# Changes to a minibinder against SUS1

The target is the transcription and mRNA export factor SUS1 from Zoopagales.

Target sequence: MIPKEEEERFRAFINQQLAETGEYERLKRHLQQRLTDSGWVDRVQKRSKDLIRAKGIENVTASQMMAEIAPSARADVPAEVLADIIGRLQEFMKQRVADA

Starting binder sequence: DEIDFDEILKIFKKKNFKKMEKAIKKIRKSNGDDEDDIEELIELLLIYTFDNLFDELVIKYIHSISGGKTKKEILKAAKKKKK

Predicted starting complex, target first:
């Protein structure tokens, strides 16, 4: 288990390395492409439309949509897509640390 | 003095949330009759969901390296870079 303070230092450092190199945008585009190809985007869109229909637009808030959709969408990500992105993060950070 | 990338991301997420609120108000005014407005809201929700997912993947990576050689190397580099 990683202490929360240590986790935050890791996150900030990694995000800074990603931003400095342009890798942040590159990984986001790659993740987006993989999710689109897997049908994930279509499934989230359908789920969102179903939520609006079921609740009625007068009862839907932005916070509610985020709370209802984000957890299920996160759980629906194909395992191979997660592994791909994590592997790319691993290789990127390995190289960044070696070059330091 | 230094630009904090995490703060820029927080500002971006807050701005996207406000866009979603405006999109919902717009759909309410049309009583849900304009499909383009509904698609706009769904696209904003998708962007929000994607950004949160990416943040979670970085956290998963951090947890996947706990106790390993890579963790030690990253911590060493982080201390060195801050100095």
């Amino acid at each position: 288990m990683i202490p929360k303070e240590e986790e935050e230092r890791f996150r900030a450092f990694i995000n800074q390395q990603l931003a400095e190199t342009g890798e942040y945008e590159r990984l986001k585009r790659h993740l987006q492409q993989r999710l689109t190809d897997s049908g994930w985007v279509d499934r989230v869109q359908k789920r969102s439309k179903d939520l609006i229909r079921a609740k009625g637009i007068e009862n839907v808030t932005a916070s509610q949509m985020m709370a209802e959709i984000a957890p299920s969408a996160r759980a629906d990500v194909p395992a191979e897509v997660l592994a791909d992105i994590i592997g790319r993060l691993q290789e990127f950070m390995k190289q960044r640390v070696a070059d330091a | 003095d230094e630009i904090d990338f995490d703060e820029i991301l927080k500002i971006f997420k807050k701005k996207n949330f406000k866009k979603m609120e405006k999109a919902i108000k717009k759909i309410r005014k049309s009583n849900g009759d304009d499909e383009d407005d509904i698609e706009e809201l769904i696209e904003l929700l998708l962007i929000y969901t994607f950004d949160n997912l990416f943040d979670e993947l970085v956290i998963k990576y951090i947890h996947s390296i706990s106790g390993g050689k890579t963790k030690k190397e990253i911590l060493k580099a982080a201390k060195k870079k801050k100095k």

All structures and effects described here are computed, and none has been measured in an experiment.

1. F12K is favored by the calculation over the starting design, and this variant becomes the reference, the best design so far. Position 12 lies in the binder's first helix, where neither phenylalanine nor lysine makes a steady contact with the target. Lysine may suit an exposed site better, but the contacts do not explain the gain.

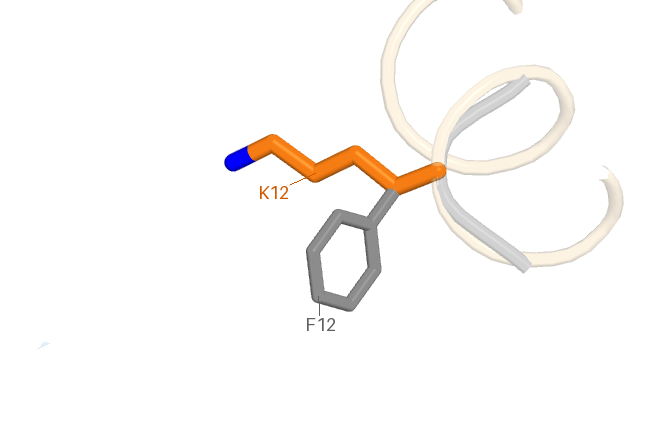
F12K, with the old side chain in gray and the new one in orange; target residues, blue in the close-ups, are too distant to appear here. Only one of the repeated predictions is pictured each time, with dashes for its possible hydrogen bonds; the text counts only contacts that most of the models share.

2. Y61F/A78M is also favored, and both changes are carried forward. In the binder's second helix, Phe61 keeps the tyrosine's contacts with target Ile14, Leu89, Gln90 and Met93 and adds Ile86. This mostly nonpolar site plausibly suits a ring without a hydroxyl. In the third helix, Ala78 meets only target Phe13, whereas methionine also reaches Arg9 and Phe10. Either change could be responsible.

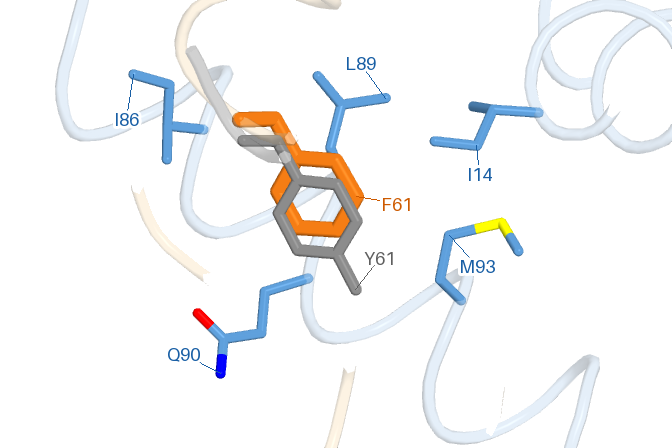
Y61F among target Ile14, Ile86, Leu89, Gln90 and Met93.

3. The calculation disfavors R28E/D55Y, so the reference stands. Arg28, in the first helix, hydrogen bonds to the backbone of target Ile57 and Val60. Glutamate is shorter and cannot donate to backbone carbonyls, and it only grazes Ile57 and Glu58. In the second helix, Asp55 has just a marginal contact with target Tyr24, and tyrosine finds no steady partner. The lost arginine bonds are the likelier cause, though the changes are not tested separately.

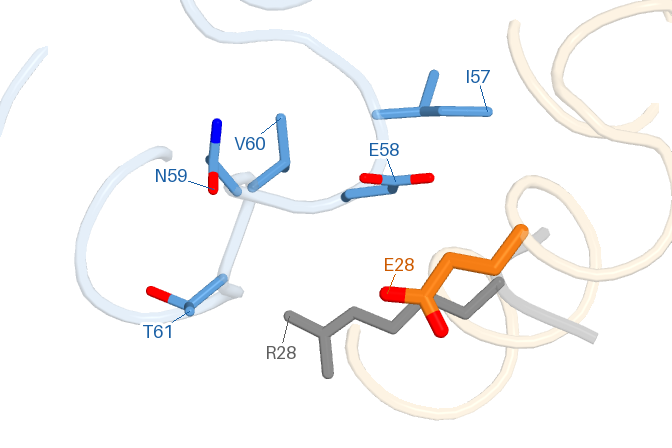
R28E beside the target segment from Ile57 to Thr61.

4. F50M/K81A makes no clear difference and is not kept. Phe50, in the second helix, lies against target Lys28, Leu31, Gln32 and Leu35; methionine retains Gln32 and Leu35 and shifts toward Trp40. Near the binder's C terminus, Ala81 gives up the lysine's salt bridge to target Glu20 and most of its contact with Phe13, but also removes a positive charge near Arg96. Gains and losses may cancel.

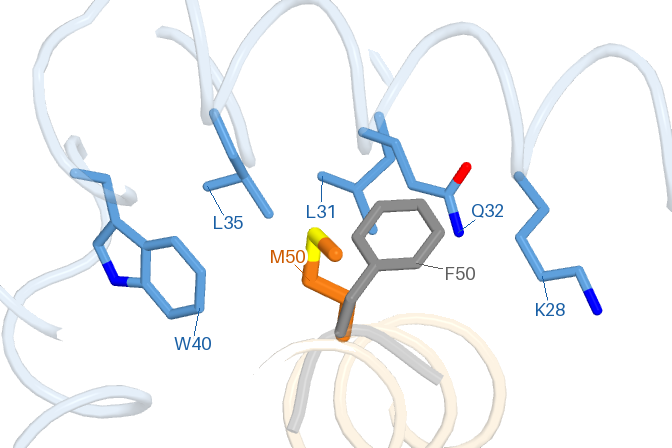
F50M with target Lys28, Leu31, Gln32, Leu35 and Trp40.

5. Y48I/F54D is strongly disfavored and is dropped. Both positions are in the second helix, and isoleucine at 48 preserves the tyrosine's contact with target Met66. Phe54, however, sits among target Tyr24, Leu27, Lys28 and Leu31, and aspartate holds on to Tyr24 alone, with which it forms a hydrogen bond. That bond is probably poor compensation for emptying a hydrophobic pocket and placing a charge there.

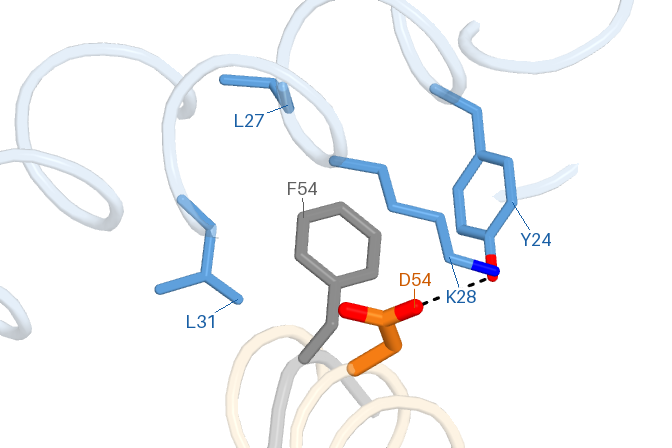
F54D with target Tyr24, Leu27, Lys28 and Leu31.

6. F5L/E39R/F61L/H63F is disfavored, leaving the reference in place. In the first helix, Leu5 keeps target Asn15 and Ala19 but loses the phenylalanine's contact with Tyr24. In the second, Arg39 cannot replace the glutamate's salt bridge to target Lys49, and Leu61 makes no steady contact where the ring was well surrounded. Phe63 touches target Glu7 but lacks the histidine's hydrogen bond to it. Every change gives something up, so the blame cannot be assigned to one.

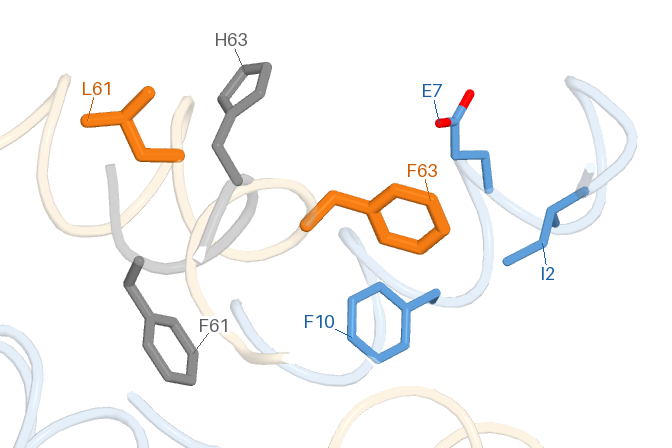
F61L and H63F, with the old binder laid onto the new pose and target Ile2, Glu7 and Phe10 drawn.

7. D6E/K71F is favored by the calculation and becomes the new reference. In the binder's first helix, Glu6 retains the aspartate's salt bridge to target Arg11 and contact with Ala12, and adds a hydrogen bond to Asn15. In the third helix, Phe71 forfeits the lysine's salt bridge to the target's Glu6 but stays against Phe10. The longer acid and the aromatic pairing are both reasonable sources of the gain.

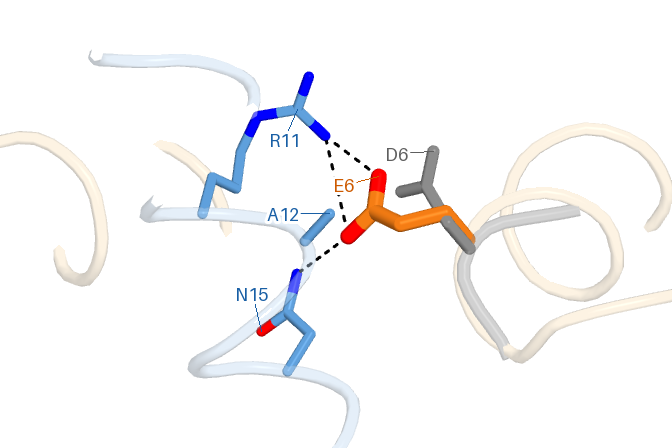
D6E with target Arg11, Ala12 and Asn15.

8. The calculation favors E43N/T49L/L57A/T70E, and the whole set enters the reference. In the second helix, position 43 only brushes target Gln45 before and after, while Leu49 keeps the threonine's contact with Trp40 and extends to Ala70. Ala57 retains target Ile85 but loses the leucine's contacts with Leu31 and Leu82. In the third helix, Glu70 hydrogen bonds to target Gln90, which threonine scarcely reaches. The additions at 49 and 70 may outweigh the loss at 57, or the smaller residue may let the helix settle better.

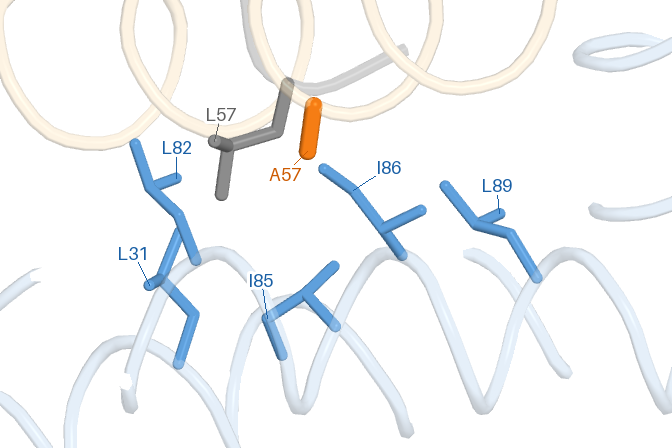
L57A with target Leu31, Leu82, Ile85, Ile86 and Leu89.

9. L9Y is disfavored and is not retained. Leu9, in the binder's first helix, rests on target Tyr24, whereas tyrosine makes only glancing contact with Tyr24 and Arg11. Binder Phe54 also loses touch with target Leu31. The larger ring apparently fits this spot less well than leucine.

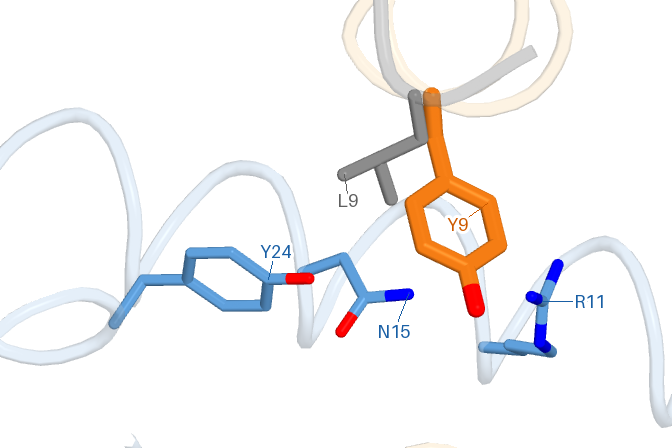
L9Y near target Arg11, Asn15 and Tyr24.

10. With E2F the calculation shows no real preference, and the reference stays. Glu2, in the binder's N-terminal loop, has no steady partner, while phenylalanine lies against target Ala12, Phe13 and Gln16. The added packing brings no evident benefit, perhaps because it requires a mobile end to become ordered.

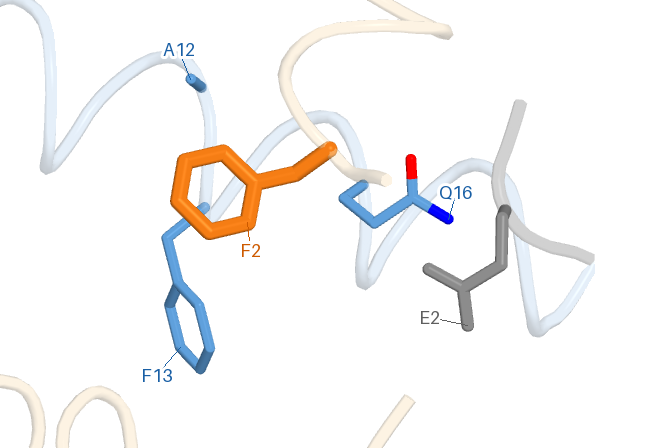
E2F by target Ala12, Phe13 and Gln16, with the old binder laid onto the new pose.

11. L75K is neutral and is not adopted. Lysine at this third-helix position keeps the leucine's contact with target Phe10 and adds a salt bridge to the target's Glu6. An ion pair at the rim competes with water, which may be why it adds so little.

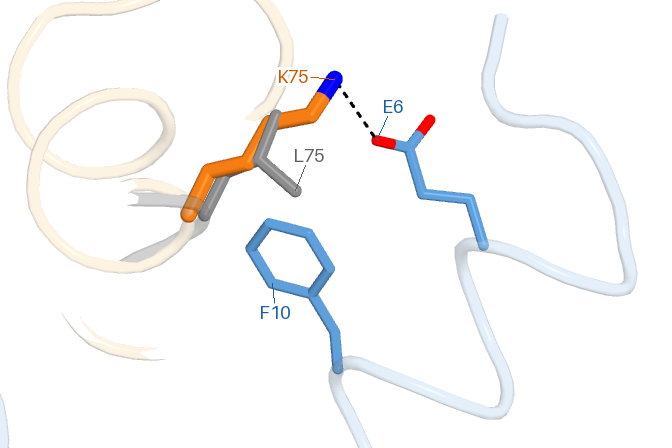
L75K with target Glu6 and Phe10.

12. D1P leaves the outcome essentially unchanged, so aspartate remains. Asp1, at the tip of the binder, lies near the like-charged target Glu20, and proline makes no steady contact. Any repulsion it removes is presumably weak at such an exposed site.

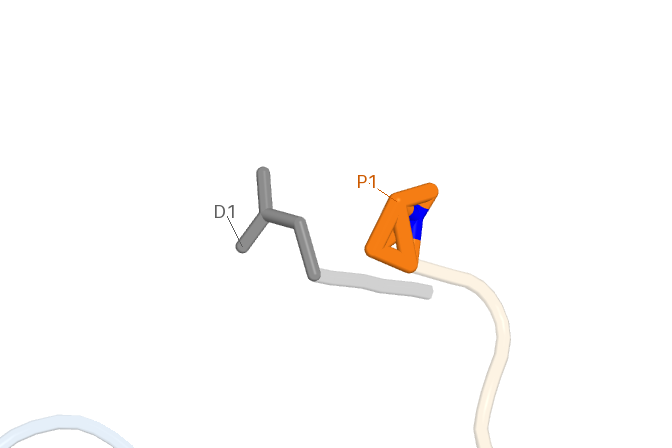
D1P, with no target residue near enough to be drawn.

13. L46M/F71H is neither favored nor disfavored and is set aside. In the second helix, Met46 covers target Trp40, Val41 and Val44 as leucine does, and adds Gln45. In the reference, binder Phe71 touches target Ile2, Glu6 and Phe10; histidine keeps Phe10, loses Ile2 and hydrogen bonds to Glu6. The main packing survives at both sites, which likely accounts for the tolerance.

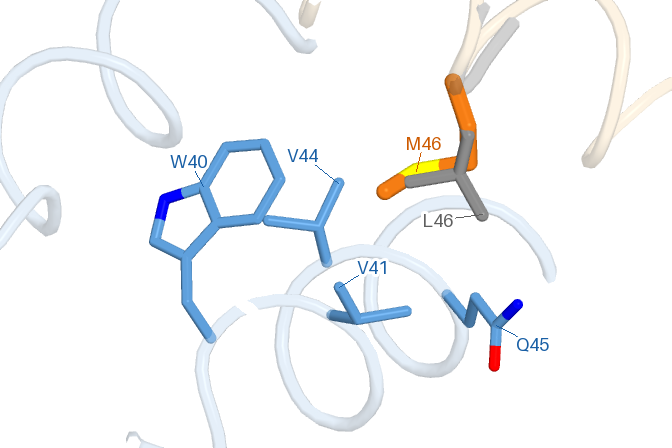
L46M against target Trp40, Val41, Val44 and Gln45.

14. The calculation strongly disfavors R28M/F54I/F61K/I62V, and none of it is kept. Met28 stays against target Ile57 and Glu58 but cannot make the arginine's backbone hydrogen bonds. Ile54 retains target Tyr24, Leu27 and Leu31 while losing Leu18, Lys28 and Ile85. Lys61 hydrogen bonds to target Gln90 but abandons Ile14, Ile86 and Met93, and the neighboring Val62 trades Ile14 for Glu7. The effects cannot be separated, although the result fits the earlier losses in variants that replace Arg28, Phe54 or Phe61.

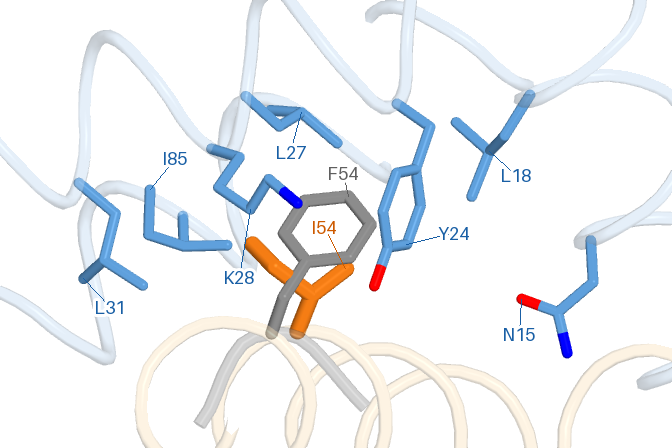
F54I amid target Leu18, Tyr24, Leu27, Lys28, Leu31 and Ile85.

15. Y48R/L75K comes out level with the reference and is not carried forward. Arginine at 48 lies on target Met66, as tyrosine does, and Lys75 again pairs with the target's Glu6 while touching Phe10. Since L75K is neutral alone, position 48 seems not to need a ring. That also points toward F54D as the main problem in variant 5.

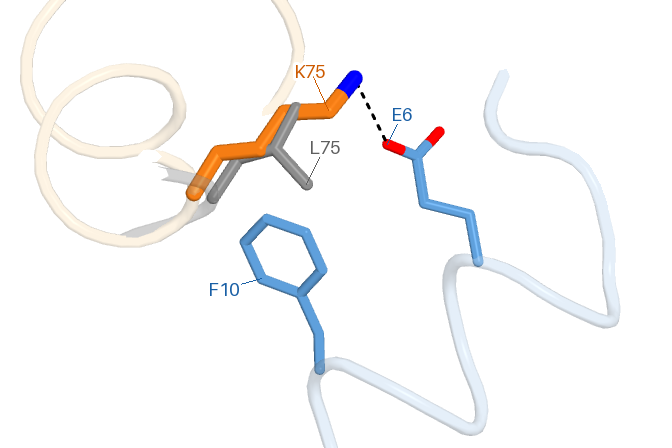
L75K, here made alongside Y48R, next to target Glu6 and Phe10.

16. F71Y has no appreciable effect, and phenylalanine is retained. Tyrosine preserves the contacts with target Ile2, Glu6 and Phe10 and adds a hydrogen bond to Glu6. As with histidine, a bond to this probably solvated glutamate appears to offer no advantage.

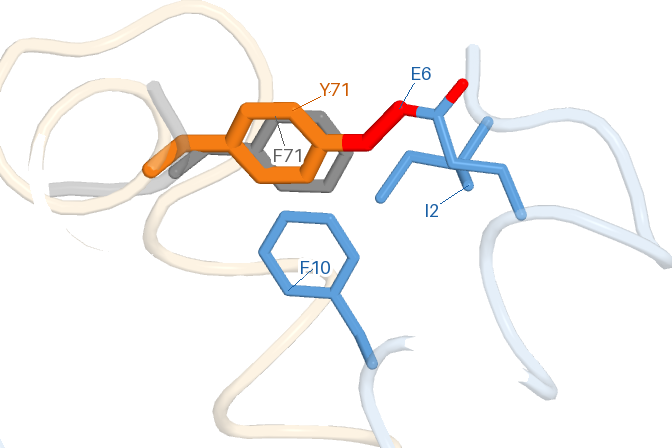
F71Y with target Ile2, Glu6 and Phe10.

17. E70F/I74F is strongly disfavored by the calculation, and the reference holds. Both changes are in the third helix. Phe70 loses the glutamate's hydrogen bond to target Gln90 and lies on Lys94 instead. Phe74 keeps target Phe10 and Phe13 but loses the isoleucine's contact with Met93. Farther away, binder Glu6 parts from target Ala12 and Asn15, and binder Leu9 from Tyr24, suggesting that one or both rings disturb how the whole binder sits.

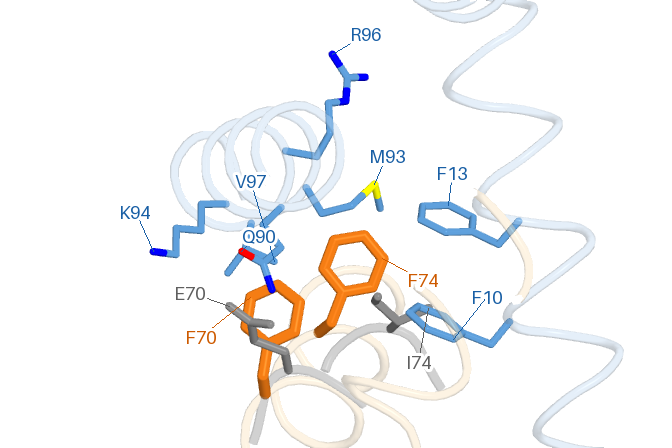
I74F and E70F near target Phe10, Phe13, Gln90, Met93 and Lys94.

18. For I3E/L49F the calculation is indifferent, and neither change is taken up. Position 3, in the N-terminal loop, has no steady target contact with either residue. Phe49 keeps the leucine's contacts with target Trp40 and Ala70 and adds Val44, Ile69 and Ala73, while binder Leu45 loses Ile69. The ring may partly be taking over packing that its neighbor already supplies.

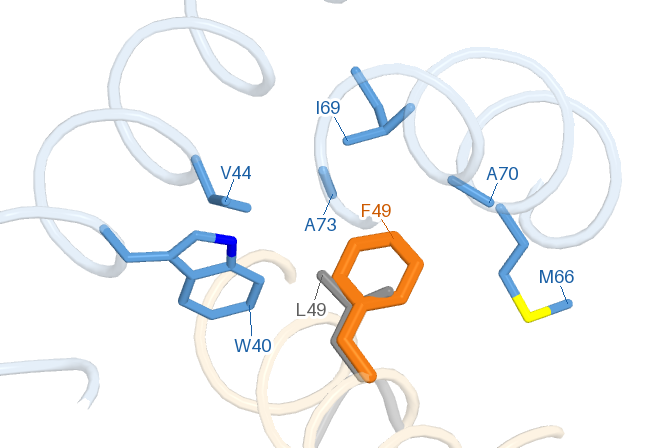
L49F with target Trp40, Val44, Met66, Ile69, Ala70 and Ala73.

The best design overall is variant 8, which carries D6E/F12K/E43N/T49L/L57A/Y61F/T70E/K71F/A78M. The calculation strongly favors it over the start, and its interface is predicted with confidence.

Final binder sequence: DEIDFEEILKIKKKKNFKKMEKAIKKIRKSNGDDEDDIEELINLLLIYLFDNLFDEAVIKFIHSISGGKEFKEILKAMKKKKK

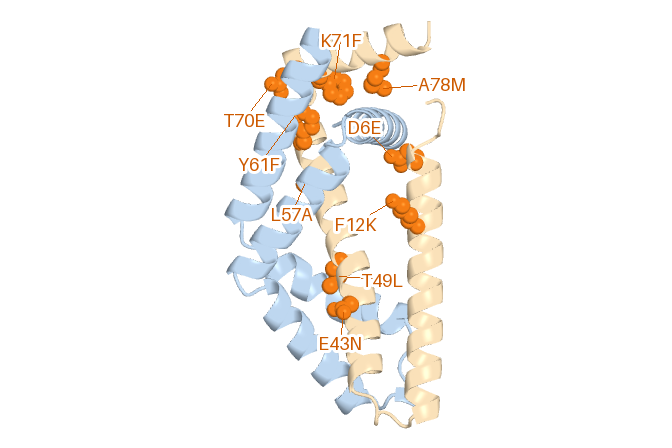
The final complex, with the target in pale blue, the binder in pale orange and the side chains that differ from the start as orange spheres.

Against SUS1, the predictions favor a long nonpolar face on the binder's second helix, anchored by phenylalanines at 54 and 61. Phe54 fills the pocket around target Tyr24, Leu27 and Leu31, and Phe61 sits among target Ile14, Ile86, Leu89 and Met93. Every variant with an aliphatic or charged residue at either position is disfavored, though each carries other changes too. Binder positions 46, 49 and 50 extend this face around target Trp40 and appear to accept more than one hydrophobic shape.

On the flanking helices, the predictions favor leucine over tyrosine at binder position 9, against target Tyr24. The favored design also places Ile74, Met78 and a ring at 71 around target Phe10 and Phe13. Its polar contacts worth preserving are Arg28 to the backbone of target Ile57 and Val60, Glu6 to target Arg11 and Asn15, and Glu70 to target Gln90, although none is tested in isolation.

The changes to avoid, by these predictions, are shrinking or charging the aromatic anchors, removing the hydrogen bond donor at 28, and putting phenylalanines at both 70 and 74. Extra packing from the binder's N terminus and new polar bonds to the target's Glu6 bring no computed gain.